Reading a nanobody interface on citrate lyase acyl carrier protein

The surface this nanobody covers on bacterial citrate lyase acyl carrier protein is made of beta strands, a neighbouring helix and nearby loops. All structures and binding outcomes described here come from computational prediction, and none has been measured.

Target sequence: MMSVIDKEENTRKVGQAGTLEPNDVLIRVEPRETGSGVFIDLTSSVKDQYGEAIRRSLLAVVAEQKASDIYITVIDRGAFDCTIRARLLTALTQAGAVGKRRPSAGK

Starting nanobody: EVQLVESGGGLVQPGGSLRLSCAASGFTFSKINMSWVRQAPGKGLEWIGRISTGGSTKYNPSLQSLVTISRDNSKNTLYLQMNSLRAEDTATYYCARESDGLPGVYDYWGQGTTVTVSS

In silico complex, binder last:
Amino acid sequence: MMSVIDKEENTRKVGQAGTLEPNDVLIRVEPRETGSGVFIDLTSSVKDQYGEAIRRSLLAVVAEQKASDIYITVIDRGAFDCTIRARLLTALTQAGAVGKRRPSAGK
Amino acid sequence: EVQLVESGGGLVQPGGSLRLSCAASGFTFSKINMSWVRQAPGKGLEWIGRISTGGSTKYNPSLQSLVTISRDNSKNTLYLQMNSLRAEDTATYYCARESDGLPGVYDYWGQGTTVTVSS
């Protein structure tokens, strides 16, 4: 079992990227207890039309980065898919939630 | 449209019991794993437990003696039974849907139902 000290470099913190401006998305990533899972709280000005597509994009990044035990708040103002993915990756990176257990081959 | 609506919250005395319900619509409930989570005032989100499509459960070890999760696939309804409630169990309780291909990731959840345990 890893000691508590082994988590100092991996001390997870809040990550955030993006803005509430039109055609952007604000994403906040908050670490949670081990074993809690990943929760996605989506608010979108286009939720009725594109909510499922937005969720698929968020899930794809979560899977690619092997993120775990975080709460993701997404406030979308009509962002393109590439913007959503980039903001989430940035927020995950800031929160220390990106695949740190195994070096990634790249994305 | 995916909807999850929690109900059954309210005021309950310490030591009491309460059963929460979660009505699901907009997806094939019987094919999706479900979870309960809660958030006490001023605290972070706390995972309570998960129930698989086949009915097997896994619980947060700190809560497992107090809670039972069940589902009725014919009624598209998820349940949380709580017993021996304490003031610290005061929280908003949410049901959450696990994504259809990513275990442990919850992509939809409800507005919550509030449980207040007051002496």
């Amino acid at each position: 079992m890893m000691s508590v000290i082994d988590k100092e470099e991996n001390t997870r913190k809040v990550g955030q990227a993006g803005t509430l401006e039109p055609n952007d998305v604000l994403i906040r990533v908050e670490p949670r207890e081990t074993g809690s899972g990943v929760f996605i709280d989506l608010t979108s000005s286009v939720k009725d039309q594109y909510g499922e597509a937005i969720r698929r994009s968020l899930l794809a990044v979560v899977a690619e980065q092997k993120a775990s035990d975080i709460y993701i708040t997404v406030i979308d103002r009509g962002a393109f898919d590439c913007t959503i993915r980039a903001r989430l990756l940035t927020a995950l990176t800031q929160a220390g939630a990106v695949g740190k257990r195994r070096p990634s081959a790249g994305k | 449209e995916v909807q999850l609506v929690e109900s059954g919250g309210g005021l309950v005395q310490p030591g009491g019991s309460l059963r929460l319900s979660c009505a699901a619509s907009g997806f094939t409930f019987s094919k999706i794993n479900m979870s309960w989570v809660r958030q006490a005032p001023g605290k972070g989100l706390e995972w309570i437990g998960r129930i698989s499509t086949g009915g097997s459960t896994k619980y947060n070890p700190s809560l497992q003696s107090l809670v039972t999760i069940s589902r009725d696939n014919s009624k598209n309804t998820l349940y949380l039974q709580m017993n021996s409630l304490r003031a610290e169990d005061t929280a908003t309780y949410y049901c959450a849907r696990e994504s259809d291909g990513l275990p442990g990731v919850y992509d939809y959840w409800g507005q919550g139902t509030t449980v207040t345990v007051s002496s």

Residues are numbered sequentially along each chain, without an antibody numbering scheme. At the start, G104 and Y106 in the binder's third binding loop, CDR3, form backbone hydrogen bonds with the target strand running from V38 to I40. Other CDR3 residues meet the target helix between E52 and A63, while the binder's framework touches target G35, S36, F39, D41 and Y71. Each round makes an edit to the current lead, the best design so far, and is judged against it.

What does V105->I, which adds a carbon to a CDR3 side chain, do to the starting design?

Prediction: The edit is predicted to destabilize the complex. V105 rests against target V38 and L59, between strand and helix. The isoleucine variant has no reliably modelled binding position, so crowding is only a possible explanation. Valine stays.

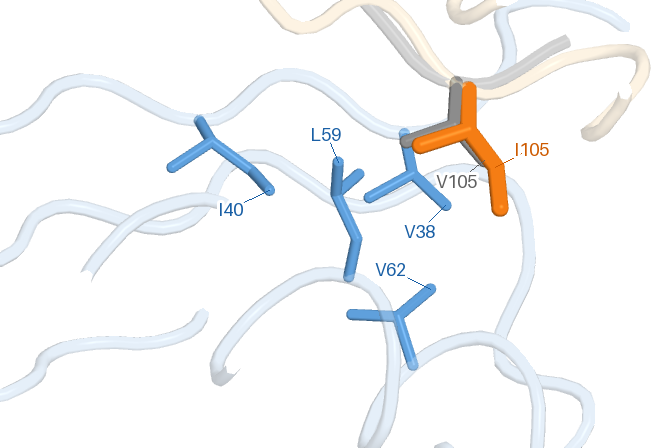
The binder's V105->I edit, with the old side chain in gray, the new one in orange and target V38, I40, L59 and V62 in blue. Only one of the repeated predictions is pictured each time, with dashes for its possible hydrogen bonds; the text follows the consensus of the predictions, so the two can differ.

How does A96->L, at the base of CDR3, fare?

Prediction: Leucine is expected to destabilize the complex. The methyl group of A96 touches the ring of target F39, and with leucine the binder cannot be placed with confidence. The space beside that ring may be too shallow for a longer, branched side chain.

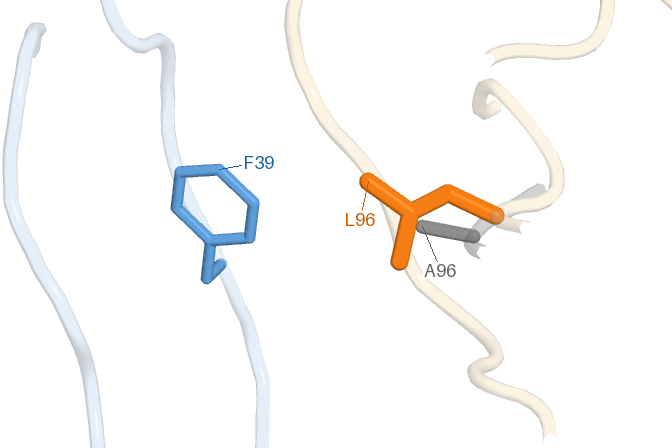
The binder's A96->L edit beside target F39.

What follows from L102->G, which removes a side chain in the middle of CDR3?

Prediction: A less stable complex is predicted. L102 lies on target V62 and A63, whereas the glycine variant's placement is uncertain. Glycine offers no side chain to cover this nonpolar part of the helix and also loosens the loop, and either effect could matter.

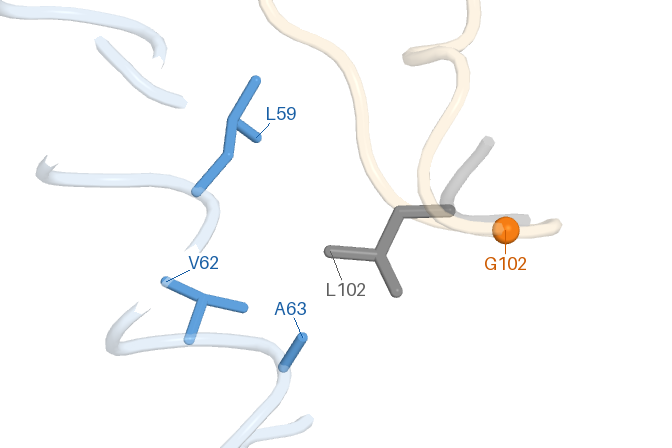
The binder's L102->G edit with target L59, V62 and A63.

How does the complex respond to S99->Y in CDR3?

Prediction: Tyrosine is predicted to destabilize it. The small S99 sits against target L59. An aromatic ring might seem a good partner for leucine, but no dependable arrangement emerges, perhaps because the ring lacks room.

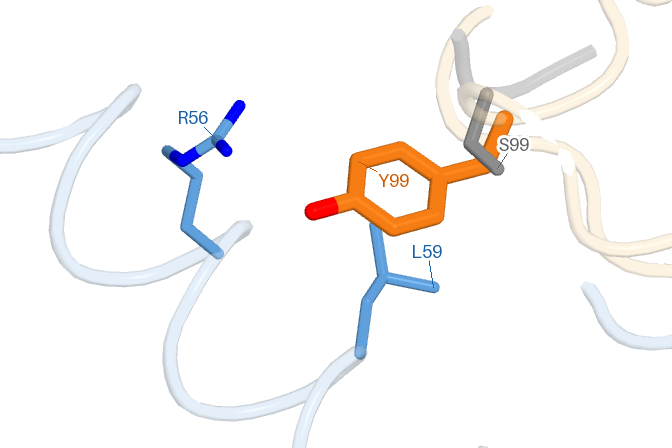
The binder's S99->Y edit with target R56 and L59.

What happens when G101->E puts an acidic side chain into CDR3?

Prediction: This edit is predicted to stabilize the complex. G101 has no steady contact with the target, while E101 leans on target L59, and binder D107 gains contact with target I40. Glutamate has a nonpolar stem beneath its charged tip, which plausibly suits the leucine. E101 joins the current lead.

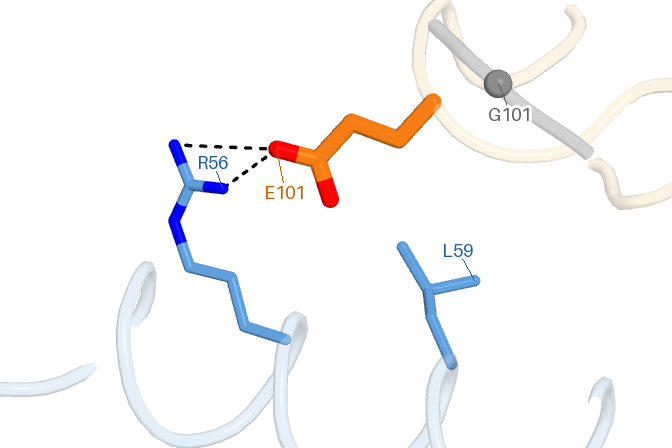
The binder's G101->E edit with target R56 and L59.

What is the effect of R50->W in CDR2?

Prediction: Strong destabilization is predicted. R50 donates a hydrogen bond to the backbone of target G35, in a loop, and the tryptophan variant yields no trustworthy binding geometry. A rigid ring probably cannot reproduce the reach of arginine's flexible, polar side chain.

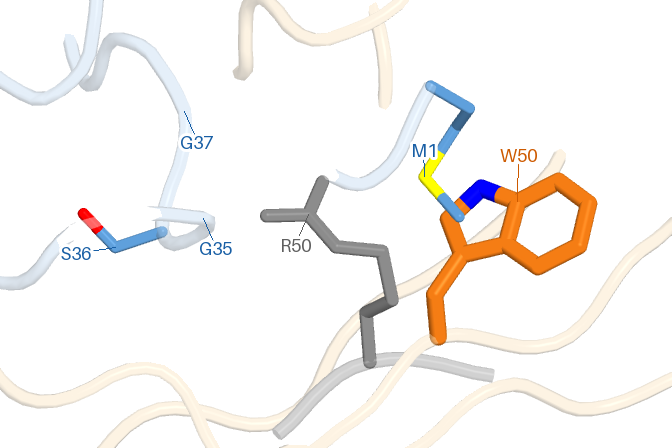
The binder's R50->W edit with target G35, S36 and G37.

How does L102->V, a shorter nonpolar side chain in CDR3, compare?

Prediction: Valine is predicted to stabilize the complex. In the current lead, L102 touches target L59, V62 and A63. V102 keeps L59 and A63 but lets go of V62, and binder D107 loses contact with target I40. These losses do not explain the improvement, though the glycine result suggests that some nonpolar bulk is useful here. V102 is carried forward alongside E101.

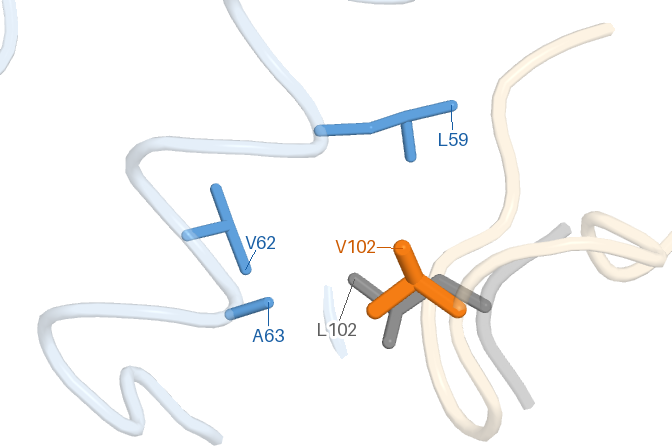
The binder's L102->V edit with target L59, V62 and A63.

With E101 and V102 in CDR3, what does V105->I do?

Prediction: It is predicted to destabilize the complex greatly. V105 now nestles among target V38, I40 and L59, and isoleucine again leaves the binder without a convincing placement. This hydrophobic patch may already be well filled by valine.

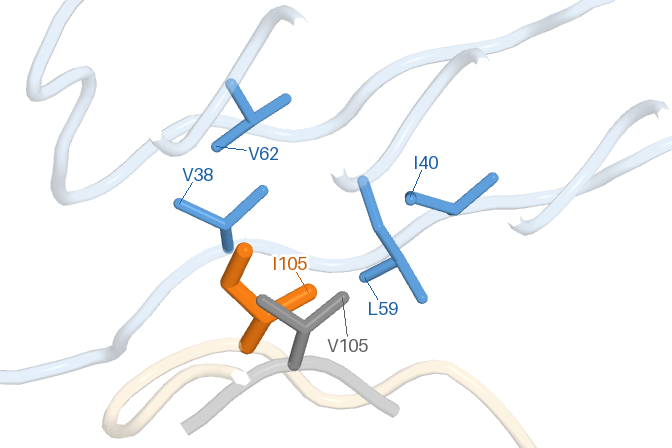
The binder's V105->I edit with target V38, I40, L59 and V62.

What comes of D107->T, which removes a charge near the end of CDR3?

Prediction: The edit is predicted to stabilize the complex by a large margin. D107 uses its backbone to hydrogen bond with target R55, whereas T107 fits against target I40, R55 and L59. Binder E101 gains a salt bridge to target R55 while resting on L59, and binder W109 picks up target I40. Threonine's methyl group probably suits this partly nonpolar spot better than a carboxylate does, and removing the charge may help E101 pair with the arginine. T107 enters the current lead.

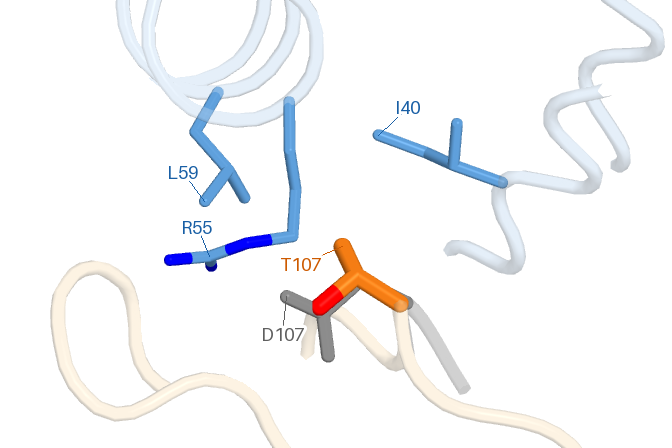
The binder's D107->T edit with target I40, R55 and L59.

How does V105->I fare with T107 nearby in the loop?

Prediction: Once more, isoleucine is expected to destabilize the complex. This time its contacts can be read: I105 keeps target V38, I40 and L59 and also reaches V62. Touching more of the target does not ensure a better fit, and the extra carbon may introduce strain that the contacts do not reveal.

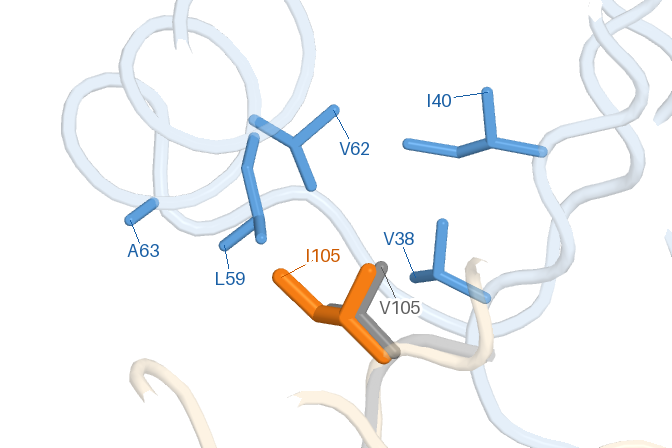
The binder's V105->I edit with target V38, I40, L59, V62 and A63.

What does T107->E, a longer and acidic side chain in CDR3, bring?

Prediction: Glutamate is predicted to destabilize the complex. E107 forms a salt bridge with target R55 and still touches R55 and L59, but gives up threonine's contact with target I40. Binder S99 also leaves target L59, and binder Y108 loses its hydrogen bond and packing with R55. The new charge pair apparently does not repay those losses.

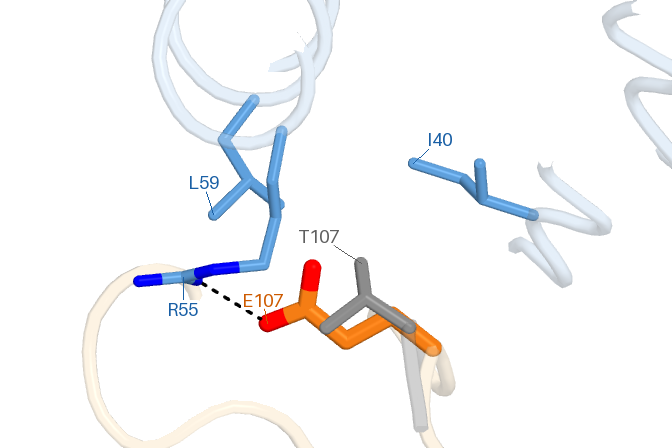
The binder's T107->E edit with target I40, R55 and L59.

And what of T107->R, a positive charge at the same position?

Prediction: The complex is predicted to be strongly destabilized. R107 makes a salt bridge to target E52, but lies against target R55, bringing like charges together, and no longer touches target I40. Binder E101 loses its salt bridge to R55, and binder Y108 also parts from that arginine. Together, the variants at 107 suggest a preference for a compact, uncharged residue.

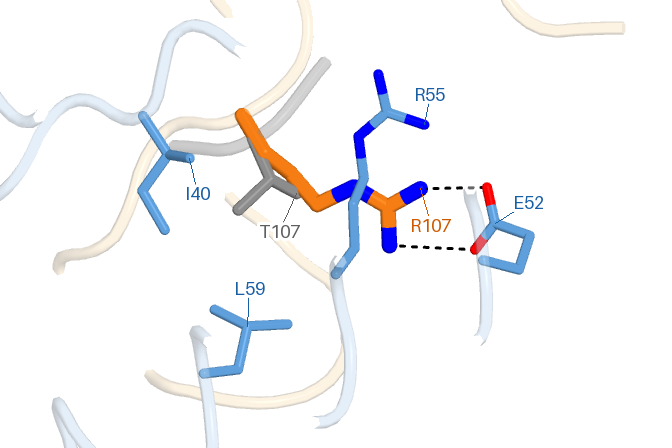
The binder's T107->R edit with target I40, E52, R55 and L59.

What changes when Y108->T removes a ring at the end of CDR3?

Prediction: Predicted stability is essentially unchanged. Y108 lies along target R55 and hydrogen bonds to it, while T108 makes no lasting target contact. Binder W109 loses its hydrogen bond to the backbone of target I40 and its contact with target Y71, and binder E101 comes near the like charge of target E52. The contacts do not explain why this costs so little. The current lead keeps Y108.

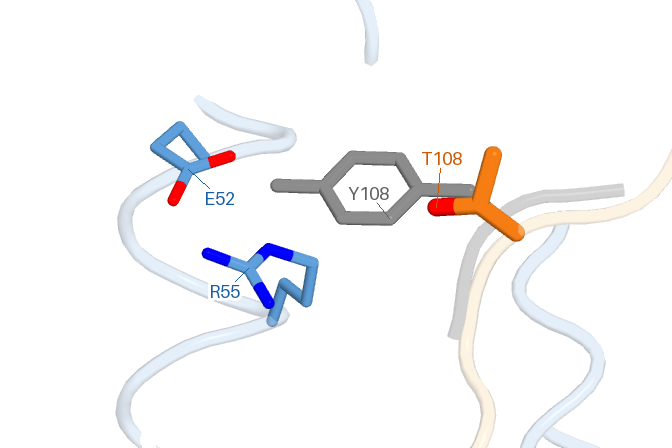
The binder's Y108->T edit with target E52 and R55.

How does A96->Y, an aromatic ring at the base of CDR3, turn out?

Prediction: Tyrosine is predicted to destabilize the complex severely. Y96 touches target F39 as alanine does, but binder L45 loses its contact with F39, and binder E101 loses both its salt bridge to target R55 and its contact with L59. As with leucine here, excess bulk is the likely problem, perhaps shifting the binder enough to disturb distant contacts.

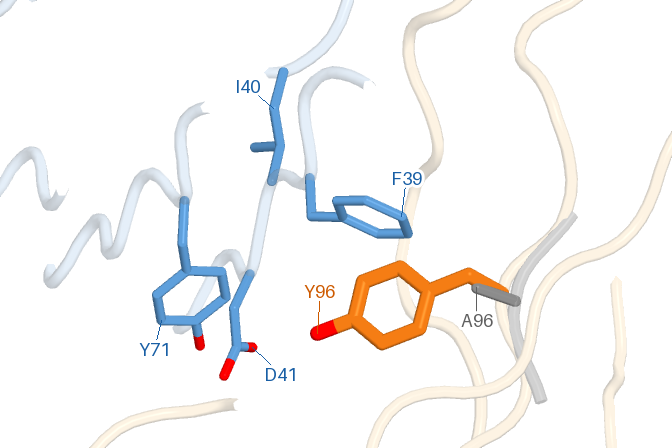
The binder's A96->Y edit with target F39, I40, D41 and Y71.

What is the result of S35->N, an exchange of polar residues in CDR1?

Prediction: This edit is expected to destabilize the complex sharply. Binder S35 touches target F39, while N35 has no persistent target contact. Framework residues L45 and W47 also lose F39, and the salt bridge between binder E101 and target R55 disappears. Even a modest increase in size seems to upset the fit around the phenylalanine.

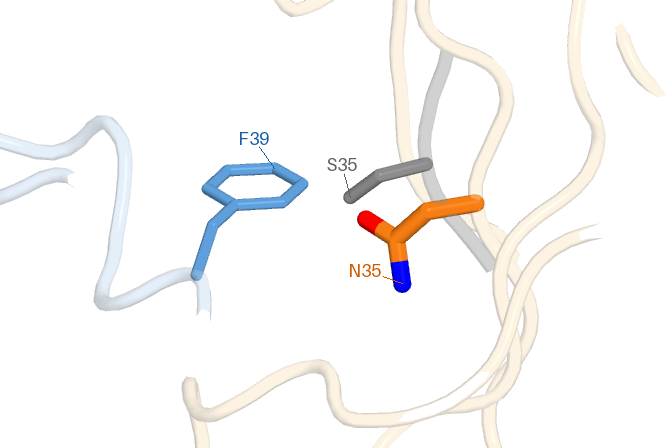
The binder's S35->N edit beside target F39.

Where does E101->Y, trading an acid for a ring in CDR3, leave the complex?

Prediction: Destabilization is predicted. E101 pairs with target R55 and rests on L59, but Y101 settles on no target residue. Binder T107 gains a backbone hydrogen bond to R55, while binder Y108 loses its hydrogen bond to R55 and touches target E52. These adjustments seem not to replace glutamate's combination of charge and nonpolar stem.

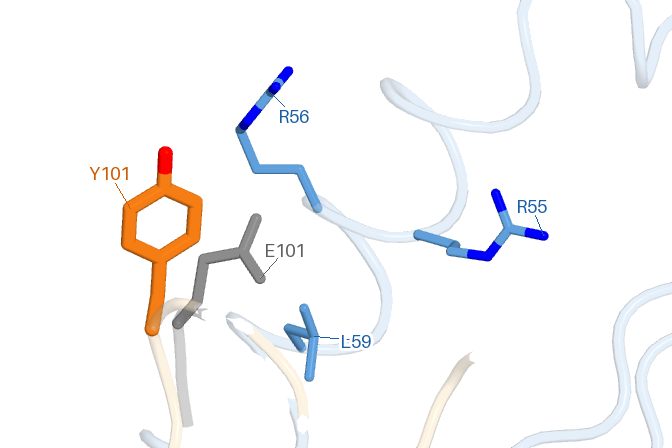
The binder's E101->Y edit with target R55, R56 and L59.

What does S35->F, a nonpolar ring in CDR1, do?

Prediction: Phenylalanine is predicted to destabilize the complex greatly. Where serine sits against target F39, two rings might be imagined stacking, but this variant cannot be positioned reliably. Along with the asparagine result, this points to a lack of room.

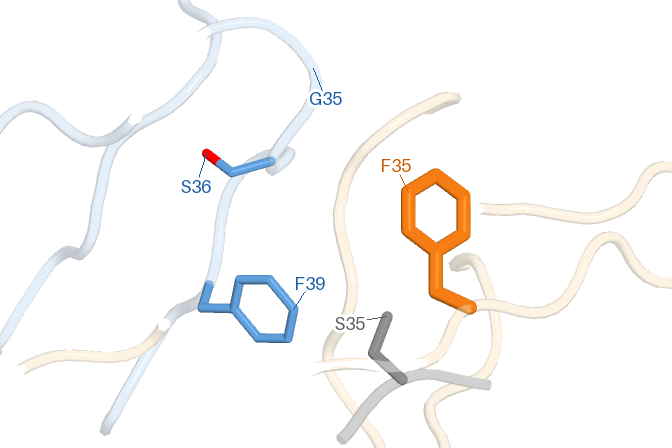
The binder's S35->F edit with target G35, S36 and F39.

The best design of the series carries G101->E + L102->V + D107->T, which together are predicted to stabilize the complex greatly relative to the start.

Final nanobody: EVQLVESGGGLVQPGGSLRLSCAASGFTFSKINMSWVRQAPGKGLEWIGRISTGGSTKYNPSLQSLVTISRDNSKNTLYLQMNSLRAEDTATYYCARESDEVPGVYTYWGQGTTVTVSS

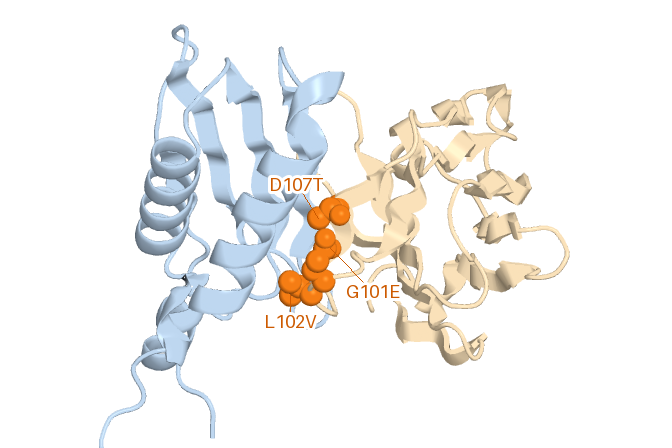
The whole final complex, with the target in pale blue, the binder in pale orange and the side chains that differ from the start as orange spheres.

The predictions favor a binder that pairs its CDR3 backbone, at G104 and Y106, with the target strand at V38 and I40, and surrounds target F39 with S35, V37, L45, W47, A96, Y106 and W109. Within that group, positions 35 and 96 do best with small side chains, while the others remain untested. Binder R50, which reaches the backbone of target G35, is much preferred to tryptophan.

Along the helix, the predictions favor compact side chains around target L59: serine at binder position 99, valine at 102 and 105, and uncharged threonine at 107. Target R55 is best served by a salt bridge from binder E101, while binder position 108 tolerates either tyrosine or threonine. The edits to avoid are added bulk at binder positions 35, 96, 99 and 105, glycine at 102, loss of the glutamate at 101, and a charge of either sign at 107.